User: The target is a PrcB family protease complex subunit from Thermoactinomycetaceae, or possibly one domain of it, and the binder is a nanobody.

Target sequence: MSSQRQRSFEPKFRIISLKEQKKLPLSVTEWVHERKTVRGVSEYRRNKYSYLMISLGSRPNPGYRLELVKVETGRKETAVFVEEKFPLPGRMYPQVVVYPYLLAEVRGPVQVCLIRPDQSVVPFS

Starting nanobody: QVQLVESGGGLVQAGGSLRLSCAASGSISSVEARGWYRQAPGKQRELVAAILKFGLIVYADSVKGRFTLSRDNAKNTVYLQMNSLKPEDTAVYYCNVGTKEEYWGQGTQVTVSS

Folding the sequences together gives this model.
Amino acid sequence: MSSQRQRSFEPKFRIISLKEQKKLPLSVTEWVHERKTVRGVSEYRRNKYSYLMISLGSRPNPGYRLELVKVETGRKETAVFVEEKFPLPGRMYPQVVVYPYLLAEVRGPVQVCLIRPDQSVVPFS
Amino acid sequence: QVQLVESGGGLVQAGGSLRLSCAASGSISSVEARGWYRQAPGKQRELVAAILKFGLIVYADSVKGRFTLSRDNAKNTVYLQMNSLKPEDTAVYYCNVGTKEEYWGQGTQVTVSS
């Protein structure tokens, strides 16, 4: 073992990209598909970590998006800040319902906060 | 049965300081967060600062560097030191304790004149 190892810790919060999501076990991908339809924060527990999903629920068109803004990590917990992006004024969008969400691997408690368009912050609900 | 008593609000000129206090009476179990929210007229209530269960302190970006949240566990009290106050900080400030249930103070007015 090297005394120069600089990453012997596991991150408390890590976004799972869409590419990586395609490689997740079927049970997880089915959970994502079902739960993304309900606005809120959902957790799928594993032994040493959880999958955390932050979902807007159903939205009427692809102009609605959910974006990660920042993550603040403490010793035993994490605060995650997200922002909803809205359709651009005057742009046409397909009339297709979407379910915008973020999926992450998490270790320990997470509090999710929403940054509103006026830049105010509230607990995500 | 938790009661939250706020104090320290008032009128102050821009650039000034105020210190808000929130004392909790009664027994609080399973605290997830403690802190302060504010609500300006015609706006929704928003987070100002909170101490999470294990000590992480989060601030709204608009107050970061100017406001400091602290606590005194022996007195069951949280404090919000507000420095470099701006007219935009004018609001009713509410103490909050987040558990399975939410507990709110009565609110204390902070008015910052230009």

Where is the binding site?

Expert: It lies mostly on strands, in two stretches of the target: K70 to F81, which includes a loop bearing E77, and Q111 to P123. All structures and binding changes here are computed predictions, not laboratory measurements. Numbering is sequential along each chain and follows no antibody scheme.

At the start, the binder's CDR2 loop gathers L52, F54 and L56 around target E77. In the binder's framework, L47 forms a backbone hydrogen bond with target V121, while D61 and K64 form salt bridges with target K70 and E72, respectively. Each variant is compared with the parent sequence, meaning the best design so far.

User: What does L56E do in CDR2?

Expert: It is predicted to destabilize the complex severely. The leucine rests against target T73, G74, E77 and T78, with a backbone hydrogen bond to E77. With glutamate, the binder has no reliable placement. A likely reason is that a nonpolar contact gives way to a negative charge beside the acidic E77.

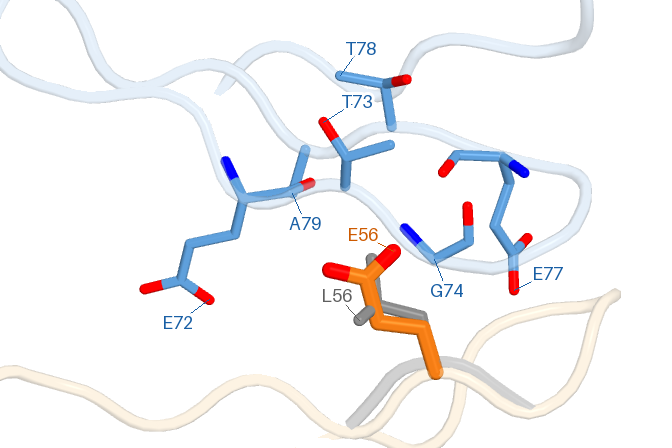
L56E overlaid on the parent's pose, with the old side chain in gray, the new one in orange and target residues, including T73, E77 and T78, in blue. In every panel, a dashed line is a polar contact in that particular model; the text goes by what most predictions agree on, which may be fewer bonds.

User: And K53S, in the same loop?

Expert: That is a large predicted loss. Binder K53 only grazes target E77, yet the serine variant has no dependable binding position. The lysine's positive charge may be useful near E77, but so slight a contact does not explain the size of the effect.

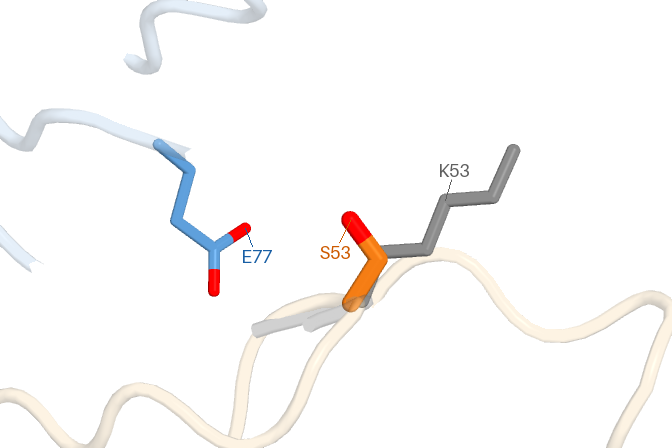
K53S overlaid on the parent's pose, beside target E77.

User: How does L56Y fare?

Expert: This variant is predicted to bind far more weakly. No trustworthy arrangement replaces the leucine's fit against target T73, G74, E77 and T78. Tyrosine is uncharged, so charge cannot be the only concern at this position. Size and shape probably matter too.

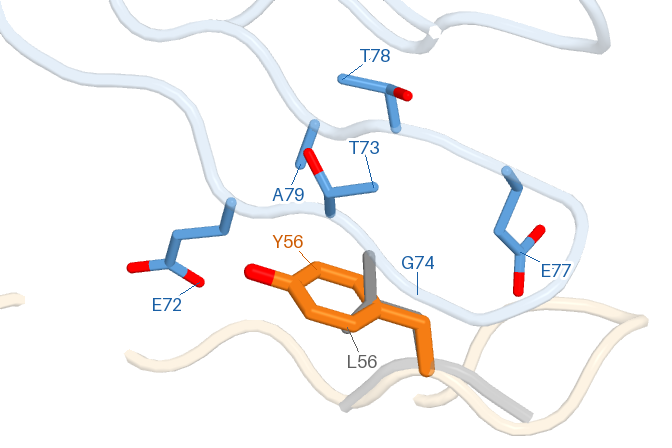
L56Y overlaid on the parent's pose, near target T73, G74, E77 and T78.

User: What about L52F?

Expert: It is predicted to be harmful, though less so than the preceding mutations. Binder L52 lies against target E77, and with phenylalanine the docking becomes uncertain. Both side chains are hydrophobic, which suggests that the larger, rigid ring fits less well.

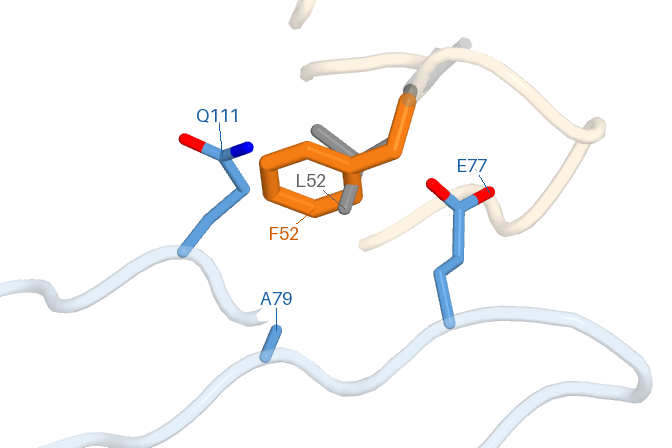
L52F with target E77, A79 and Q111.

User: Suppose L52H, K53R, G55K and I57H come together in CDR2.

Expert: The combination is predicted to destabilize the complex greatly. In the parent sequence, L52 leans on target E77 and G55 makes a backbone hydrogen bond to it, while K53 and I57 just brush target E77 and E72, respectively. The variant cannot be placed reliably. Replacing glycine may restrict the loop's shape, but no single mutation can be blamed.

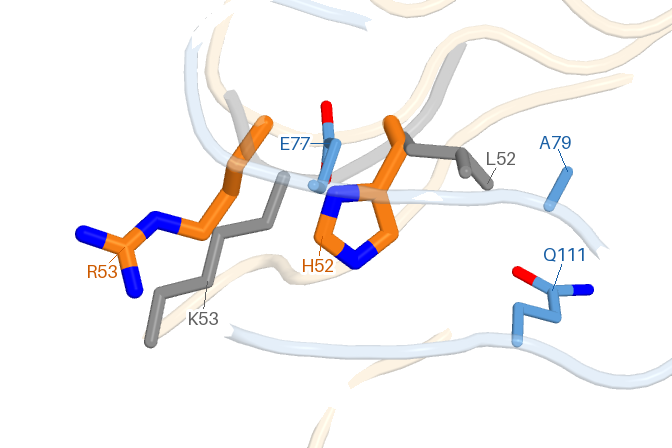
L52H and K53R overlaid on the parent's pose, with target E77, A79 and Q111.

User: What happens with K53R and L56M in CDR2, plus E101Q and E102I in CDR3?

Expert: Binding is predicted to be much weaker. Of the original residues, only L56 has substantial contact, around target T73 to T78. Binder K53 skims target E77, and neither CDR3 glutamate touches the target consistently. The variant's position is unresolved, so the contacts do not reveal which change matters.

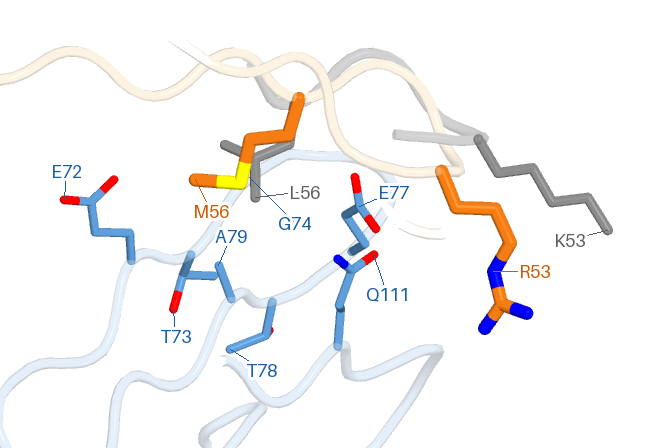
L56M and K53R with target residues including T73, E77, T78 and Q111.

User: And A33G in CDR1, with L52K, F54K and L56F?

Expert: This is also a large predicted loss. Binder A33 has no lasting contact, but L52, F54 and L56 all press on target E77, and F54 also reaches K76 and P109. No convincing complex emerges for the variant. Changing that whole hydrophobic cluster may remove too much packing, though the individual effects cannot be separated.

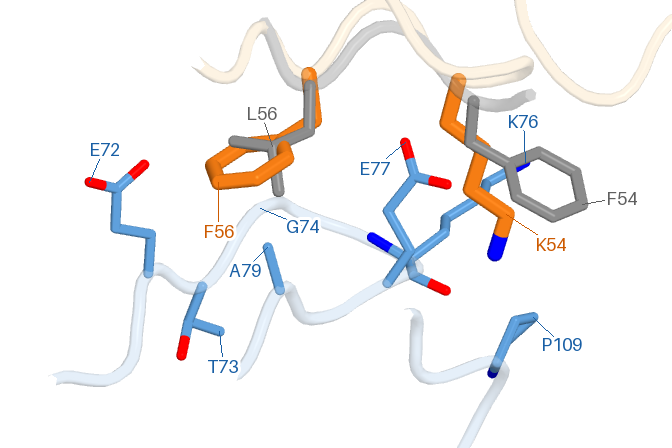
L56F and F54K overlaid on the parent's pose, near target T73, K76, E77 and P109.

User: What does V58T do?

Expert: It is predicted to be very harmful. Binder V58, in CDR2, sits against target F81, and the threonine variant lacks a well-defined binding mode. Threonine is about the size of valine but has a hydroxyl in place of a methyl, so the contact with this aromatic ring probably needs to be nonpolar. The starting nanobody is still the parent sequence.

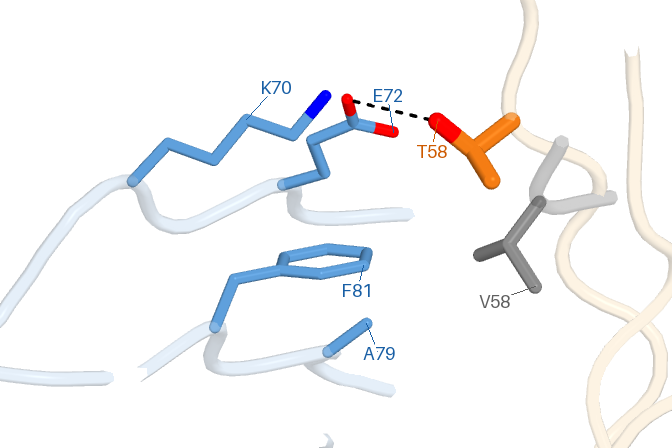
V58T with target K70, E72, A79 and F81.

User: What about G98V in CDR3?

Expert: It is predicted to stabilize the complex greatly, and this variant becomes the parent sequence. The glycine has no steady partner, whereas valine packs against target P123.

The binder also shifts. Its E32 gains a backbone hydrogen bond to target Q111 and contact with P123, its Y37 moves from target P123 to S120, and its Q44 lets go of target R116. The benefit may come from nonpolar contact with the proline ring, a stiffer CDR3, the new seating, or a mixture of these.

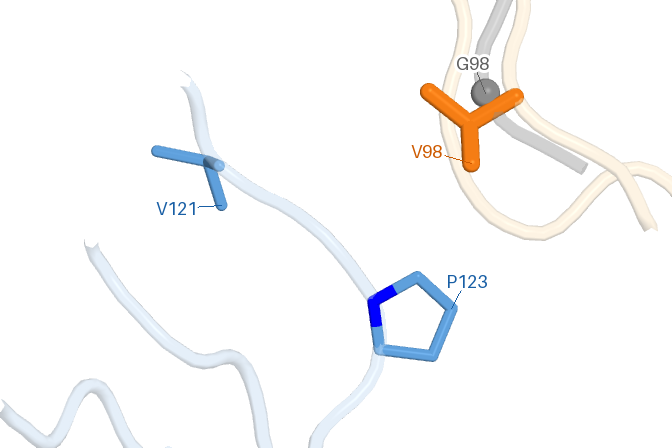
G98V with target V121 and P123, the previous binder overlaid on the new pose.

User: On that parent sequence, what does L56M do?

Expert: It is predicted to weaken binding and is not kept. In the shifted complex, binder L56 touches target E72, T73, E77 and A79. Methionine keeps most of these but exchanges A79 for T78. Its more flexible chain may fit less snugly here, although such similar contacts offer little explanation.

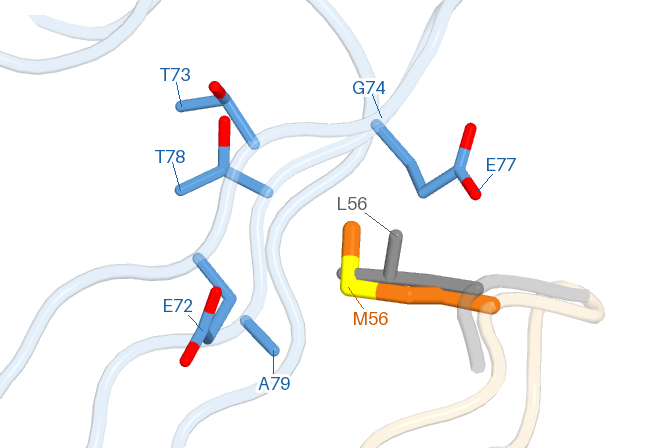
L56M with target E72, T73, G74, E77, T78 and A79.

User: How about A33I, F54K, G55D and L56M together?

Expert: They give a predicted gain, and all four join G98V in the parent sequence. Where binder A33 has no consistent contact, I33 lies across target V121, V122 and P123. Binder K54 keeps the phenylalanine's contact with target E77 but gives up P109, V110 and Q111. D55 loses the glycine's faint touch on E77, and M56 adds target T78 to the leucine's contacts.

Elsewhere, binder L52 settles against target Q111 and C113, and D61 regains its salt bridge with target K70. Binder E32 loses its hydrogen bond to Q111, and V98 leaves P123. Isoleucine on a hydrophobic strand is a plausible source of the gain, but no variant isolates it. L56M is unfavorable alone, so being carried forward does not show that it helps.

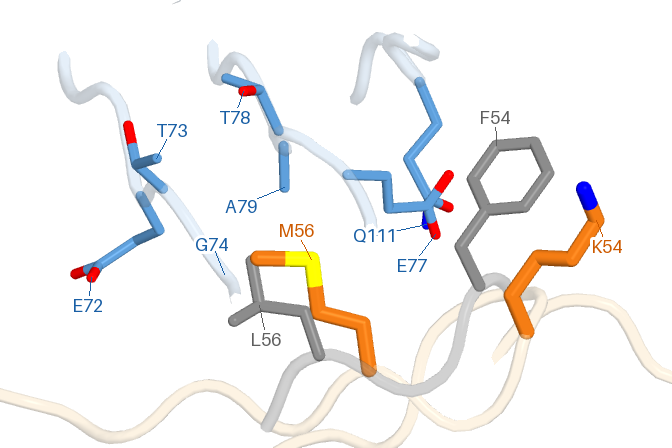
L56M and F54K with target residues including E72, E77, T78, A79 and Q111.

User: What follows from I33T, L52F, K53D and K54N?

Expert: The variant is predicted to bind far more weakly, so the parent sequence stays. Every replaced residue has a role: I33 covers target V121 to P123, L52 meets Q111 and C113, K53 makes a backbone hydrogen bond to Q111, and K54 touches E77. The variant finds no credible position. Poorer hydrophobic fit and a more negative loop near E77 could both contribute.

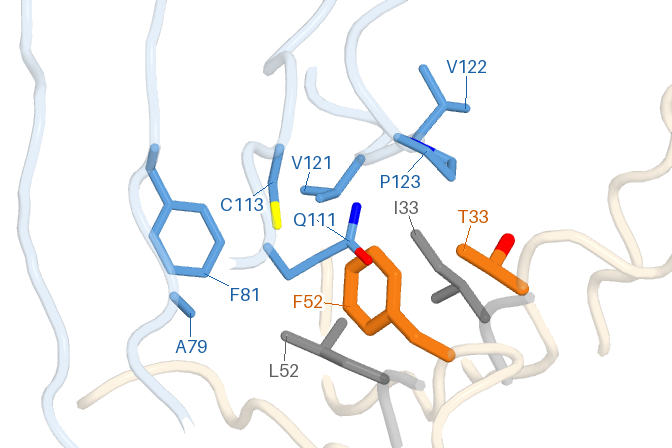
L52F and I33T with target residues including Q111, C113, V121, V122 and P123.

User: What does E102Y do in CDR3?

Expert: It is predicted to be harmless, with no clear benefit, and is not carried forward. Binder E102 forms a salt bridge with target R116. Tyrosine instead hydrogen bonds to R116 and lies against both R116 and V122. Binder K53 picks up target P123 and V98 picks up V122, while K54 loses its contact with E77. These exchanges seem to cancel out.

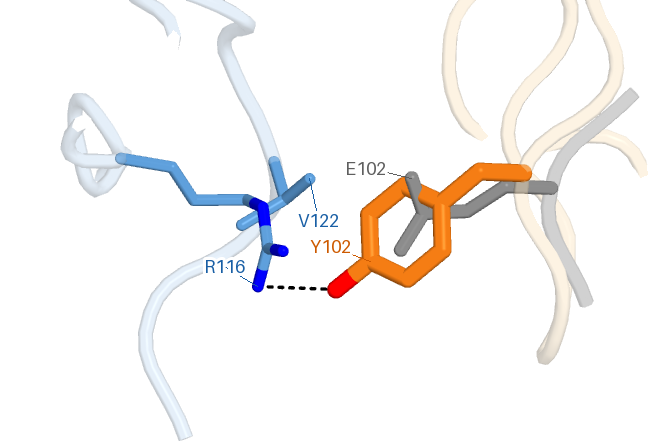
E102Y with target R116 and V122.

User: And E102V?

Expert: This variant is predicted to bind more tightly and becomes the parent sequence. Valine gives up the salt bridge and only lightly touches target R116, S120 and V122. As with tyrosine, binder K53 gains target P123 and V98 gains V122, but here K54 trades its packing on target E77 for a salt bridge.

Tyrosine also removes the negative charge, so that alone is unlikely to explain the gain. The smaller valine may let the surrounding interface settle better, since its own contacts account for little.

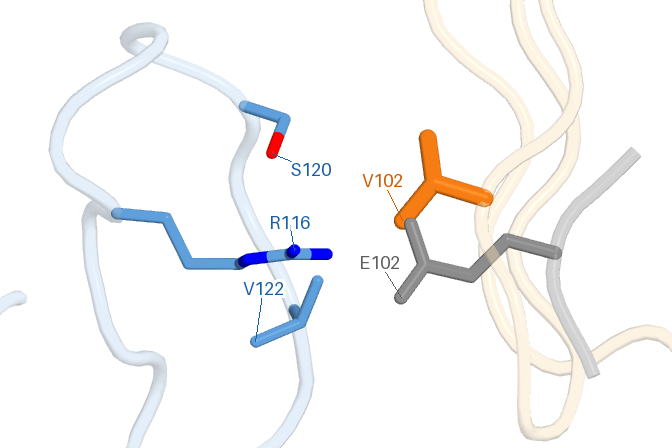
E102V with target R116, S120 and V122.

User: What about K53R by itself?

Expert: Predicted binding is essentially unchanged, and lysine stays. Arginine preserves both the backbone hydrogen bond to target Q111 and the packing against P123. Either long, positively charged side chain appears to serve.

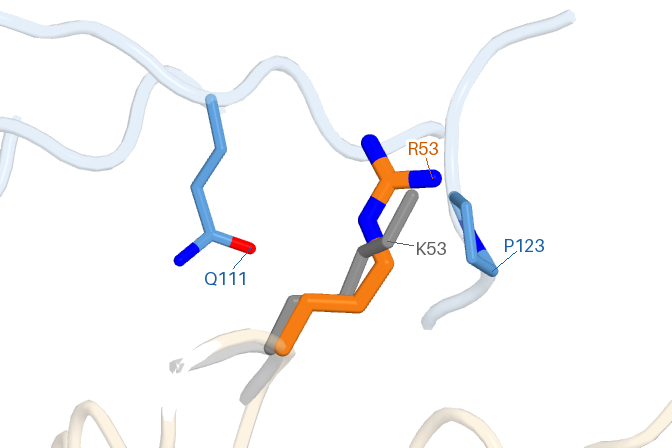
K53R with target Q111 and P123.

User: And K53S on this parent sequence?

Expert: It is predicted to destabilize the complex and is dropped. Serine hydrogen bonds to target E77 but loses the lysine's links to Q111 and P123. The loop's other contacts change too: binder L52 leaves target Q111, K54 loses its salt bridge with E77, M56 exchanges T78 for G74, and D55 meets K76. Serine is also unfavorable in the starting nanobody, which suggests that length, positive charge or both help position CDR2.

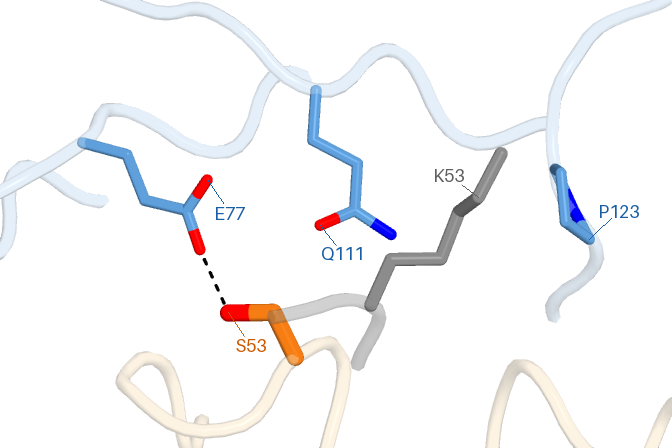
K53S with target E77, Q111 and P123.

User: Which design is best overall?

Expert: The one carrying A33I, F54K, G55D, L56M, G98V and E102V. It is predicted to bind far more tightly than the starting nanobody, and its interface is modelled with confidence.

Final sequence: QVQLVESGGGLVQAGGSLRLSCAASGSISSVEIRGWYRQAPGKQRELVAAILKKDMIVYADSVKGRFTLSRDNAKNTVYLQMNSLKPEDTAVYYCNVVTKEVYWGQGTQVTVSS

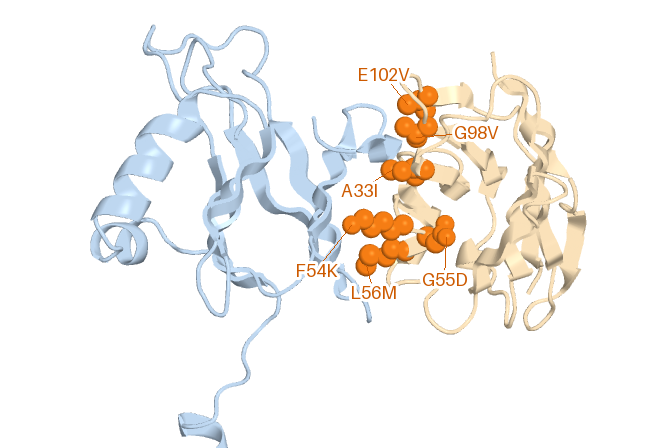
The whole final complex, with the target in pale blue, the binder in pale orange and side chains that differ from the start as orange spheres.

User: What does this target want from a binder?

Expert: The predictions favor branched hydrophobic side chains against target V121 to P123, supplied by binder I33 and V98, though only the valine's benefit is isolated. Nearby, at binder position 102, they prefer valine to glutamate or tyrosine.

In CDR2, they favor leucine at 52 against target Q111 and C113, lysine or arginine at 53 by Q111 and P123, and nonpolar valine at 58 on F81. Position 56 suits a nonaromatic hydrophobic residue by the target's E77 loop: leucine does better in a direct comparison, while methionine is accommodated alongside other mutations.

Complementary charges complete the modelled interface, pairing binder K54, D61 and K64 with target E77, K70 and E72, respectively. Framework Y37 and W104 rest on target S120, although no variant tests them.

The predictions argue against glutamate or tyrosine at binder position 56, serine at 53, phenylalanine at 52 and even the modest polarity of threonine at 58.